# An antibody Fv against a Solwaraspora monooxygenase family protein

The starting design is an antibody Fv that sits across a helical stretch and a neighbouring strand of an antibiotic biosynthesis monooxygenase family protein from an unclassified Solwaraspora. All structures and binding changes here come from a prediction model, not from measurement.

Target: MAAPQTARAPEAPEASQTDQWPESATAYRVLLRMQVKAGQDDQFVRAWCSGAATIAAEAAQLGQSLSRSDTEPGVYYIVSDWTDEASFRDYEQSDRHQEHRARLHPYRESGSMSTMTVVAVRPADAAGPRAGDGAGPPAADGADR

Starting design: VH: QVQLQQSGADLVRPGASVKLSCTASGFKFTEHLMHWVKQRPEQGLEWIGRIKPRNGETKYAPKFQDKATLTADTSSNTAYLQLSSLTSEDTAVYYCGRGVSIASWGQGTTLTVSS VL: DIVMTQSQKLMSTSVGDRVSITCKASQIVDEDVAWYQQKPGQSPKPLIYLASTRQTGVPDRFTGSGSGTDFTLTINNVQSDDLADYFCLQYYDEPLTFGAGTKLELK

Structure prediction before any mutation:
């Protein structure tokens, strides 16, 4: 059952029919769900952060995030994107991955993995340059001067 | 396209030593654990140990601690299993394997120890 | 050492059946279990790792499940090509240890 698409702002700039829905933005996506041991959330998060640089150095790695579930106590989700499945599988079997897993192991109870292919991406519309903030000097009306 | 090519079958006498080889391709050899596994019909699959080719670090199963020596040559992408003081109990098929979950296996090397 | 027990040494089946092969760890191994298929004269072929993740190229009629100590490999719609030995492996802790294997044969 398809949900209605959110209405777009009126009068968007003209673009080709394909510009808003890129066809070729594919990635191999890995979703890990991890149950963390009671009371060890901070240690788990620190261990993940300390090992994340190793994963980030992989040329085929497109990005990663660690999220805490708002509805499942003690559950964390890791999303990582890769250029292709083969590159992920090569890293997955590497000793650098084993070392990263070993850092997390003391703080987690269980985990599972789902994999998927990203078949479409809609990047958010670019925000303009950050607007001049209201912290700029006020007009000098109140100065004695 | 990962490939592990093992050395050919060998027939050796008791008391000798042998060095089995496993030449790897299709992955970054220095990035992956290399395992060795022994198989006999009555004994099943037995993990001998593993080596980290990057730094030569090894771990062995206790029963193989004094029997096996694992080495790796990163210039030739080759892992080695040396077995010493051979007896008939060493007659088996020996496999090399790659990765944390042993996700790739060589074709196996049959070693026969016979007088 | 963690002992991996496959209580079924031999299972008889027919083409088209659904079979389940079990493996029990002597202590918690989380999900660090792999499954292998081996035919006579061949090296083990990886099927499943991380308890439930299929190796690339493995048909979806092979599924893995379990966590902790109890693990299952399920083969749906058994084909004649699936008649083989099946082994579990734990890679949670060194030394890595294998189950003794389950032979799947035709009735």
């Amino acid at each position: 059952m398809a949900a209605p698409q959110t209405a777009r702002a009126p009068e968007a700039p003209e673009a080709s029919q394909t510009d808003q829905w890129p066809e070729s933005a594919t990635a191999y996506r890995v979703l890990l769900r991890m149950q963390v041991k009671a009371g060890q959330d901070d240690q788990f998060v620190r261990a993940w952060c300390s090992g994340a640089a190793t994963i980030a150095a992989e040329a085929a790695q497109l990005g990663q995030s660690l999220s805490r579930s708002d509805t499942e106590p003690g559950v964390y989700y890791i999303v990582s994107d890769w250029t292709d499945e083969a590159s992920f599988r090569d890293y997955e079997q590497s000793d650098r991955h084993q070392e990263h897993r070993a850092r997390l192991h003391p703080y987690r109870e269980s985990g599972s993995m789902s994999t998927m292919t990203v078949v479409a991406v809609r990047p958010a519309d670019a925000a303009g340059p950050r607007a001049g903030d209201g912290a700029g000097p006020p007009a000098a009306d109140g100065a004695d001067r | 396209q990962v490939q592990l090519q093992q050395s050919g079958a060998d027939l050796v006498r008791p008391g000798a030593s042998v060095k089995l080889s496993c030449t790897a391709s299709g992955f970054k050899f220095t990035e992956h654990l290399m395992h060795w596994v022994k198989q006999r019909p009555e004994q099943g699959l037995e993990w001998i140990g593993r080596i980290k080719p990057r730094n030569g670090e090894t771990k062995y199963a206790p029963k193989f601690q004094d029997k096996a020596t694992l080495t790796a040559d990163t210039s030739s992408n080759t892992a080695y299993l040396q077995l010493s003081s051979l007896t008939s109990e060493d007659t088996a098929v020996y496999y090399c394997g790659r990765g944390v979950s042993i996700a790739s296996w060589g074709q196996g090397t049959t070693l026969t120890v016979s007088s | 050492d963690i002992v991996m027990t496959q209580s079924q040494k031999l299972m008889s089946t027919s083409v088209g059946d659904r079979v389940s092969i079990t493996c029990k760890a002597s202590q918690i191994v989380d999900e660090d279990v792999a499954w292998y298929q081996q035919k006579p004269g061949q090296s083990p072929k990886p099927l499943i790792y991380l308890a439930s993740t299929r190796q690339t190229g493995v048909p979806d009629r092979f599924t893995g499940s379990g966590s902790g100590t109890d693990f299952t490999l399920t083969i749906n719609n058994v084909q004649s090509d699936d008649l083989a030995d099946y082994f579990c492996l734990q890679y949670y802790d060194e030394p890595l240890t294998f189950g003794a294997g389950t032979k799947l044969e035709l009735k």

Numbering is sequential along each chain, without an antibody scheme. The heavy chain surrounds target Gln93 with His32 and CDR-H3, while its Lys52 and Arg54 form salt bridges to target Glu99 and Asp95. The light chain presents an acidic CDR-L1 to target Arg101 and Arg108, and its Tyr49 and Thr53 rest against target Met113.

## Step 1: light-chain tyrosine 91 to phenylalanine

Were the binder to take on this mutation, the predicted result would be essentially no change in binding. Either ring only grazes target Arg101, so the hydroxyl appears dispensable, although light-chain Asp30 loses its salt bridge to target Arg108. The starting design remains the baseline.

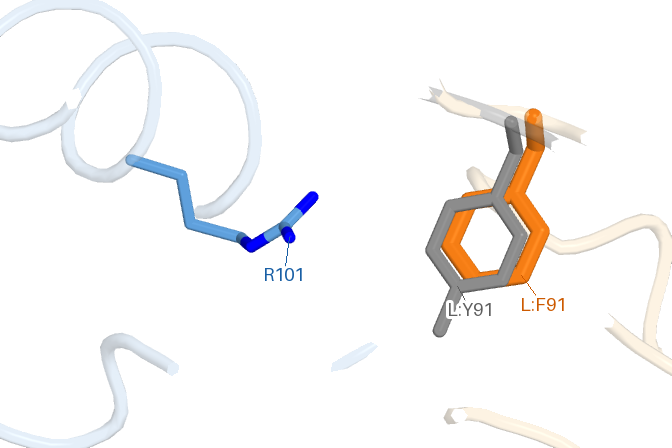
Light-chain tyrosine 91 to phenylalanine beside target Arg101, with the old side chain gray, the new one orange and the target blue. The close-ups each come from a single predicted structure, whose polar contacts are dashed; the discussion ignores those that don't recur across predictions.

## Step 2: heavy-chain arginine 54 to proline and isoleucine 102 to glutamine

Swapping in this pair is predicted to leave a far weaker binder. Heavy-chain Arg54 normally pairs with target Asp95, while Ile102 just brushes target Gln93. Proline removes the charge and constrains the backbone, but the variant cannot be placed reliably, and either mutation could be responsible. Neither is kept.

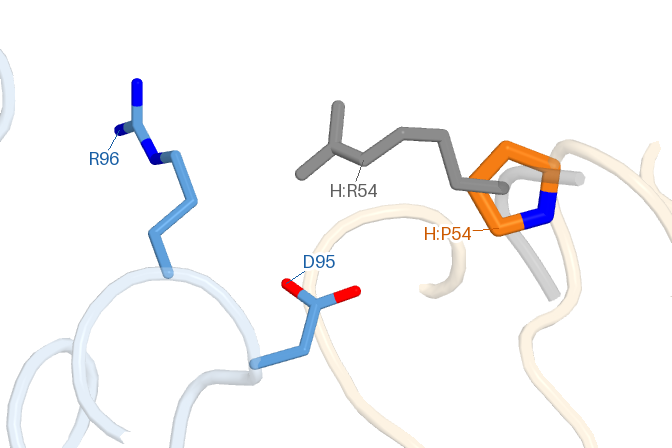
Heavy-chain arginine 54 to proline, laid onto the earlier pose beside target Asp95 and Arg96.

## Step 3: heavy-chain histidine 32 and leucine 33 to asparagine, light-chain tyrosine 92 to glutamine

If you make these three mutations, predicted binding stays about where it is. Heavy-chain position 32 gives up hydrogen bonds to target Asp90 and Gln93, and the other two positions loosen against target Asp95 and His105. Salt bridges to target Asp95, Glu99 and Arg108 also go. The contacts do not explain why this costs so little, and the baseline stands.

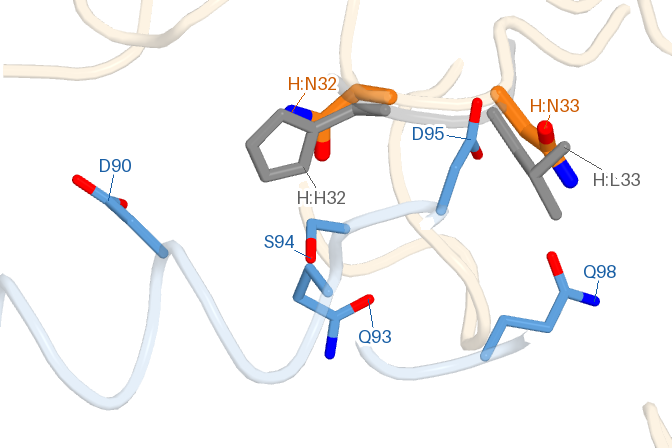
Heavy-chain histidine 32 and leucine 33 to asparagine, with target Asp90, Gln93, Ser94, Asp95 and Gln98.

## Step 4: heavy-chain threonine 30 to alanine and serine 101 to glycine

When these two are applied, binding is expected to persist roughly unchanged. Heavy-chain Thr30 has only a glancing contact with target Asp95 to lose. Hydrogen bonds to target Gln93 disappear from heavy-chain position 101, along with one from Val100, but heavy-chain Lys28 now engages target Asp90, perhaps compensating. Neither mutation is carried forward.

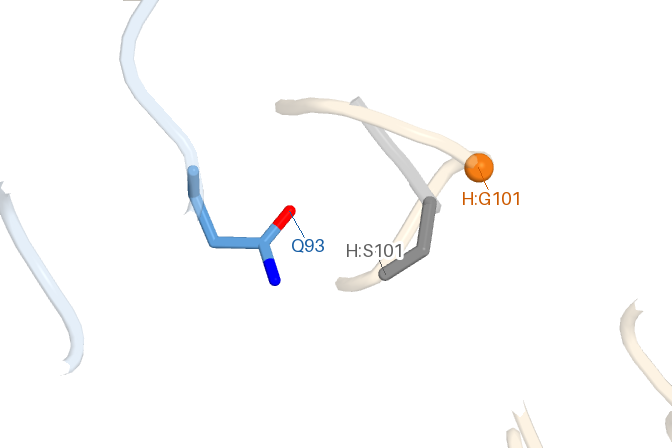
Heavy-chain serine 101 to glycine beside target Gln93.

## Step 5: heavy-chain methionine 34 to isoleucine

This mutation keeps modelled affinity near the baseline. Although the position belongs to CDR-H1, neither hydrophobic side chain makes a consistent contact with the target. Methionine stays.

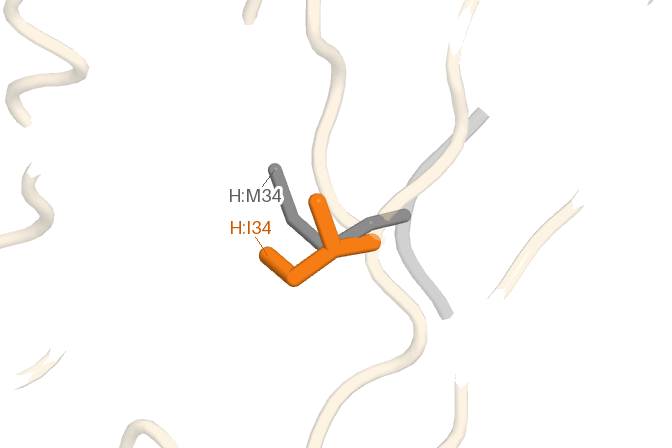
Heavy-chain methionine 34 to isoleucine, with no target residue close enough to draw.

## Step 6: heavy-chain arginine 54 to histidine, light-chain arginine 54 to lysine and tyrosine 91 to arginine

In predicted binding, this variant is severely impaired. No dependable pose emerges, so any explanation is inference. A mostly neutral histidine would poorly replace the salt bridge to target Asp95, and light-chain Arg91 would bring positive charge near target Arg101. Light-chain Arg54 has no steady contact to lose. All three are dropped.

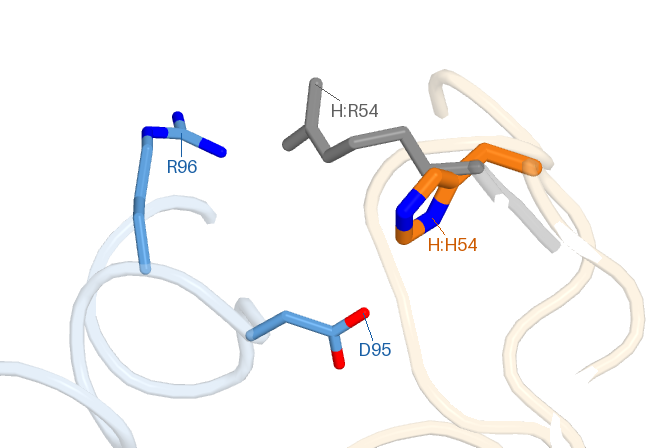
Heavy-chain arginine 54 to histidine beside target Asp95 and Arg96.

## Step 7: heavy-chain glutamate 31 to lysine

Were the binder to take on this charge reversal, the result would be an improvement in predicted binding. The CDR-H1 glutamate pairs with target Arg96, whereas lysine reaches two target carboxylates, Glu58 and Asp90, and keeps the backbone hydrogen bond to Asp95. Positive charge seems to suit this largely acidic patch.

Heavy-chain Leu33 and Lys52 also gain contacts with target Gln98, although light-chain Glu31 loses its bonds to target Arg108 and Gly111. This variant becomes the baseline.

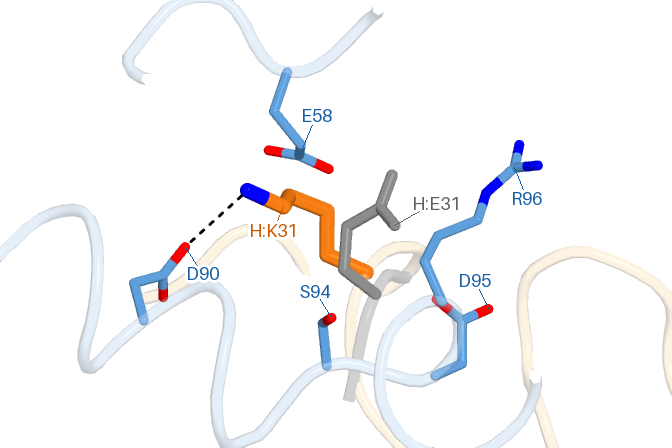
Heavy-chain glutamate 31 to lysine among target Glu58, Asp90, Asp95 and Arg96.

## Step 8: heavy-chain lysine 52 to asparagine and serine 101 to glutamate, light-chain leucine 50 to glutamate

Swapping in these three is expected to leave a much weaker binder. Heavy-chain Asn52 hydrogen-bonds to target Asp95 but lacks the lysine's links to target Gln98 and Glu99. Both new glutamates land near target Glu92, and heavy-chain Lys31 loses its bridge to target Asp90. Repulsion and lost charge pairing probably share the blame. The baseline holds.

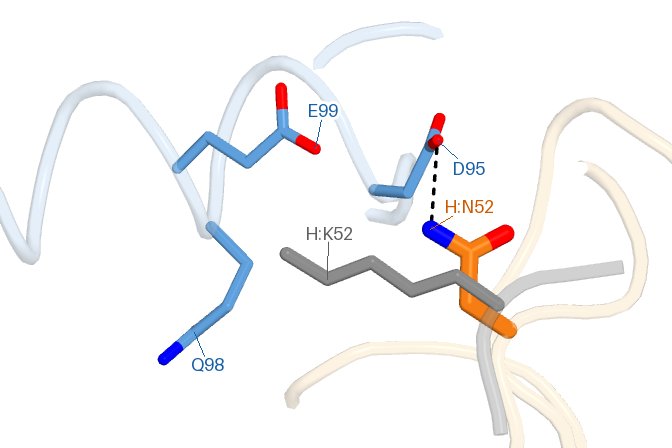
Heavy-chain lysine 52 to asparagine with target Asp95, Gln98 and Glu99.

## Step 9: heavy-chain histidine 32 to asparagine and isoleucine 102 to glycine, light-chain tyrosine 92 to arginine

If you make these mutations, computed binding goes down sharply, and the model finds no convincing placement. Heavy-chain Asn32 is tolerated in step 3, which casts suspicion on the others or on the combination. Glycine may loosen CDR-H3 around target Gln93, while arginine replaces a ring lying against target His105, near the basic Arg101. None is retained.

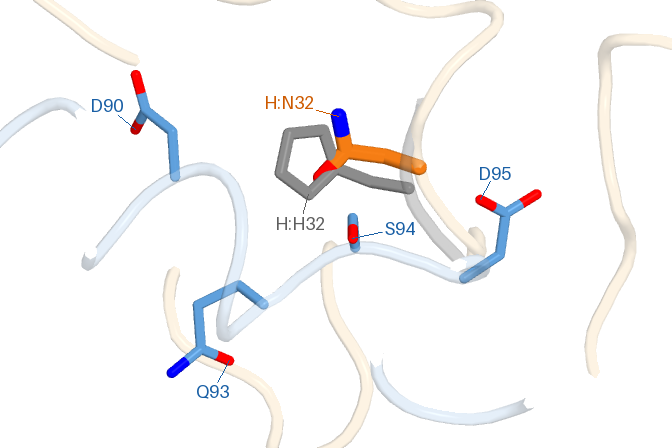
Heavy-chain histidine 32 to asparagine with target Asp90, Gln93, Ser94 and Asp95.

## Step 10: heavy-chain arginine 50 to isoleucine, light-chain aspartate 32 to arginine and tyrosine 92 to serine

When this set is applied, binding is predicted to weaken. The likeliest cause is light-chain position 32, where a salt bridge to target Arg101 becomes a meeting of like charges. Light-chain Ser92 also trades packing against target His105 for a backbone hydrogen bond to Arg101, and heavy-chain position 50 loses a faint contact with target Gln98. The baseline is unchanged.

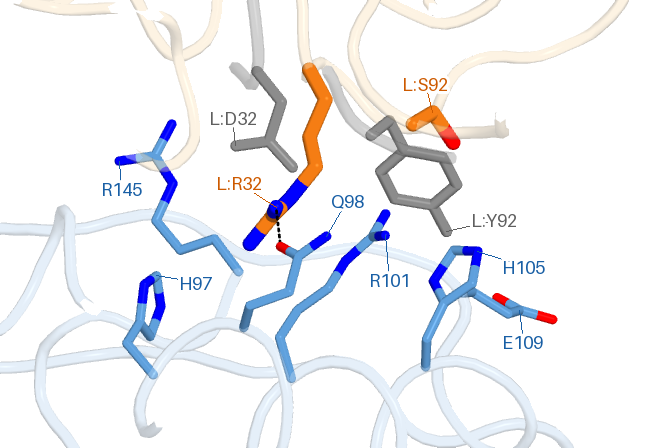
Light-chain aspartate 32 to arginine and tyrosine 92 to serine near target Arg101 and His105.

## Step 11: light-chain aspartate 32 to glutamate

Lengthening this CDR-L1 acid keeps predicted affinity about level with the baseline. Glutamate preserves the salt bridge to target Arg101, lies against that side chain and hydrogen-bonds to target His105. The extra contacts bring no clear benefit, so aspartate stays.

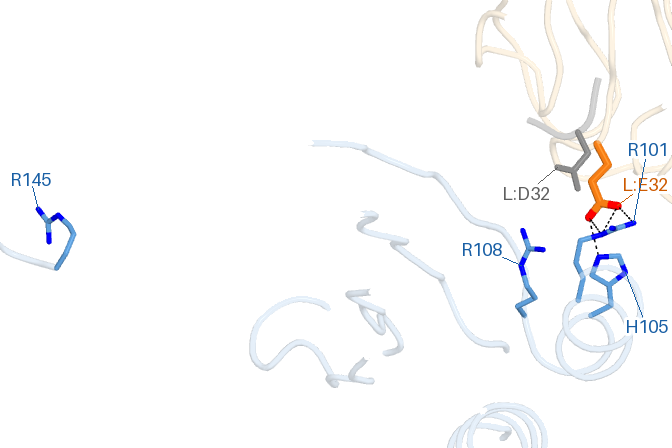
Light-chain aspartate 32 to glutamate with target Arg101, His105 and Arg108.

## Step 12: light-chain aspartate 32 to glutamate and tyrosine 49 to glutamate

In modelled binding, this double variant is improved. Light-chain Glu32 still pairs with target Arg101. At framework position 49, tyrosine's packing and hydrogen bond with target Glu92 give way to a salt bridge with target Arg89 and a hydrogen bond to Gln93, apparently outweighing the nearby Glu92 charge.

Because light-chain Glu32 alone is neutral, the gain points to Glu49, though it may need its partner. Both enter the baseline.

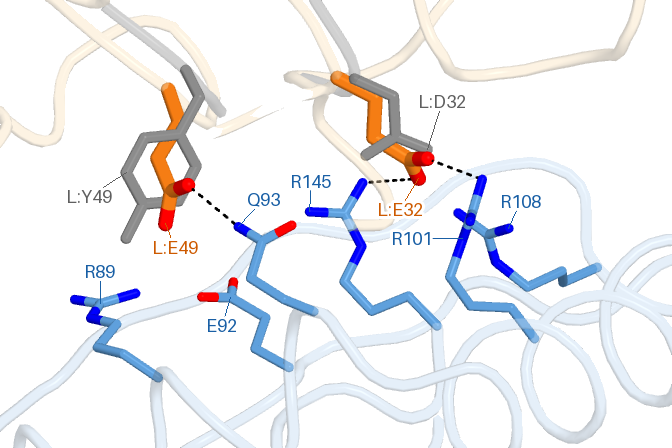
Light-chain tyrosine 49 and aspartate 32 to glutamate, with target Arg89, Glu92, Gln93 and Arg101.

## Step 13: heavy-chain lysine 31 to glutamate and arginine 54 to lysine

Were the binder to take on this pair, the result would be a large predicted loss of binding. Heavy-chain Glu31 recovers target Arg96 but forfeits Glu58 and Asp90 and sits near the like-charged Asp95. Heavy-chain Lys54, though still positive, loses arginine's bridges to target Asp95 and Glu99. Both plausibly contribute, and neither is kept.

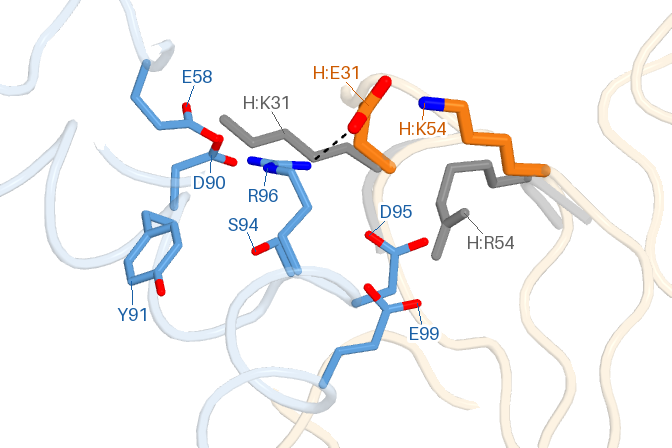
Heavy-chain lysine 31 to glutamate and arginine 54 to lysine, with target Glu58, Asp90, Asp95, Arg96 and Glu99.

## Step 14: light-chain aspartate 30 and leucine 50 to alanine, threonine 53 to valine

Swapping in these three is predicted to leave a stronger binder. In CDR-L2, Thr53 only skims target Arg89, whereas valine joins Ala50 against target Met113, a sensible nonpolar match. Light-chain Ala30 surrenders bonds to target Arg108 and Gly111, but nearby Ile28 settles against target Glu109. Better packing may explain the gain, though no single mutation can be credited. All three are kept.

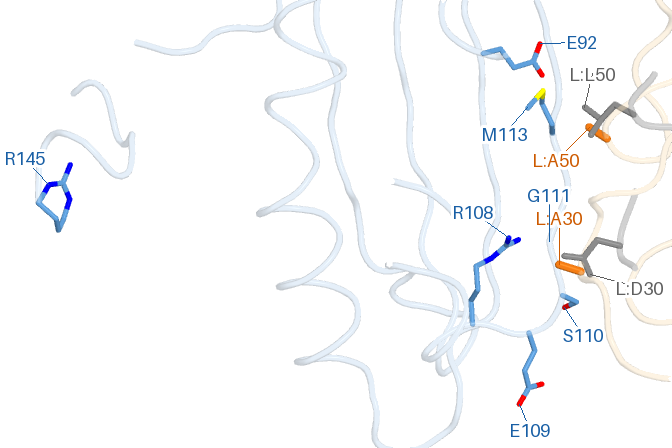
Light-chain aspartate 30 and leucine 50 to alanine, with target Arg108, Glu109, Gly111 and Met113.

## The final design

The step 14 variant is the best overall, with a confidently modelled interface and far better predicted binding than the start. It carries heavy-chain Lys31 and light-chain Ala30, Glu32, Glu49, Ala50 and Val53.

Final design: VH: QVQLQQSGADLVRPGASVKLSCTASGFKFTKHLMHWVKQRPEQGLEWIGRIKPRNGETKYAPKFQDKATLTADTSSNTAYLQLSSLTSEDTAVYYCGRGVSIASWGQGTTLTVSS VL: DIVMTQSQKLMSTSVGDRVSITCKASQIVAEEVAWYQQKPGQSPKPLIEAASVRQTGVPDRFTGSGSGTDFTLTINNVQSDDLADYFCLQYYDEPLTFGAGTKLELK

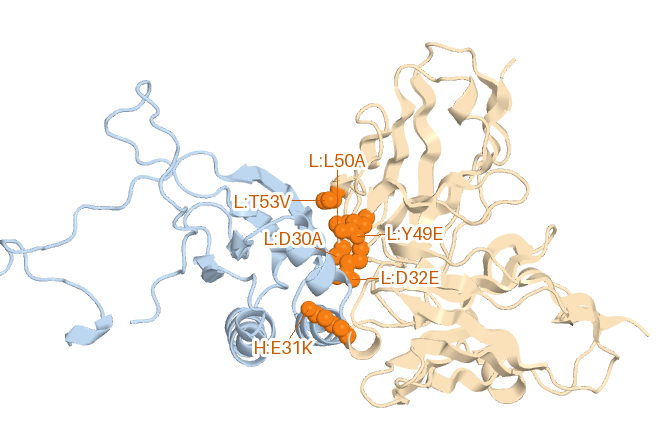
The final complex, with the target pale blue, the binder pale orange and side chains that differ from the start as orange spheres.

## What this target wants

On the heavy chain, the predictions favor positive charge: Lys31 for target Glu58 and Asp90, Lys52 for target Glu99, and Arg54 for target Asp95. Only Lys31 is tested alone. Heavy-chain His32, Val100 and Ser101 hold target Gln93, though some of those hydrogen bonds appear expendable.

On the light chain, they favor acids at 31 and 32 facing target Arg101 and Arg108, glutamate at 49 facing target Arg89, and small nonpolar side chains at 50 and 53 against target Met113.

The warnings all come from combined mutations. The predictions disfavor replacing heavy-chain Arg54 or Ile102, adding arginine near target Arg101, and crowding target Glu92 with acids that have no positive partner.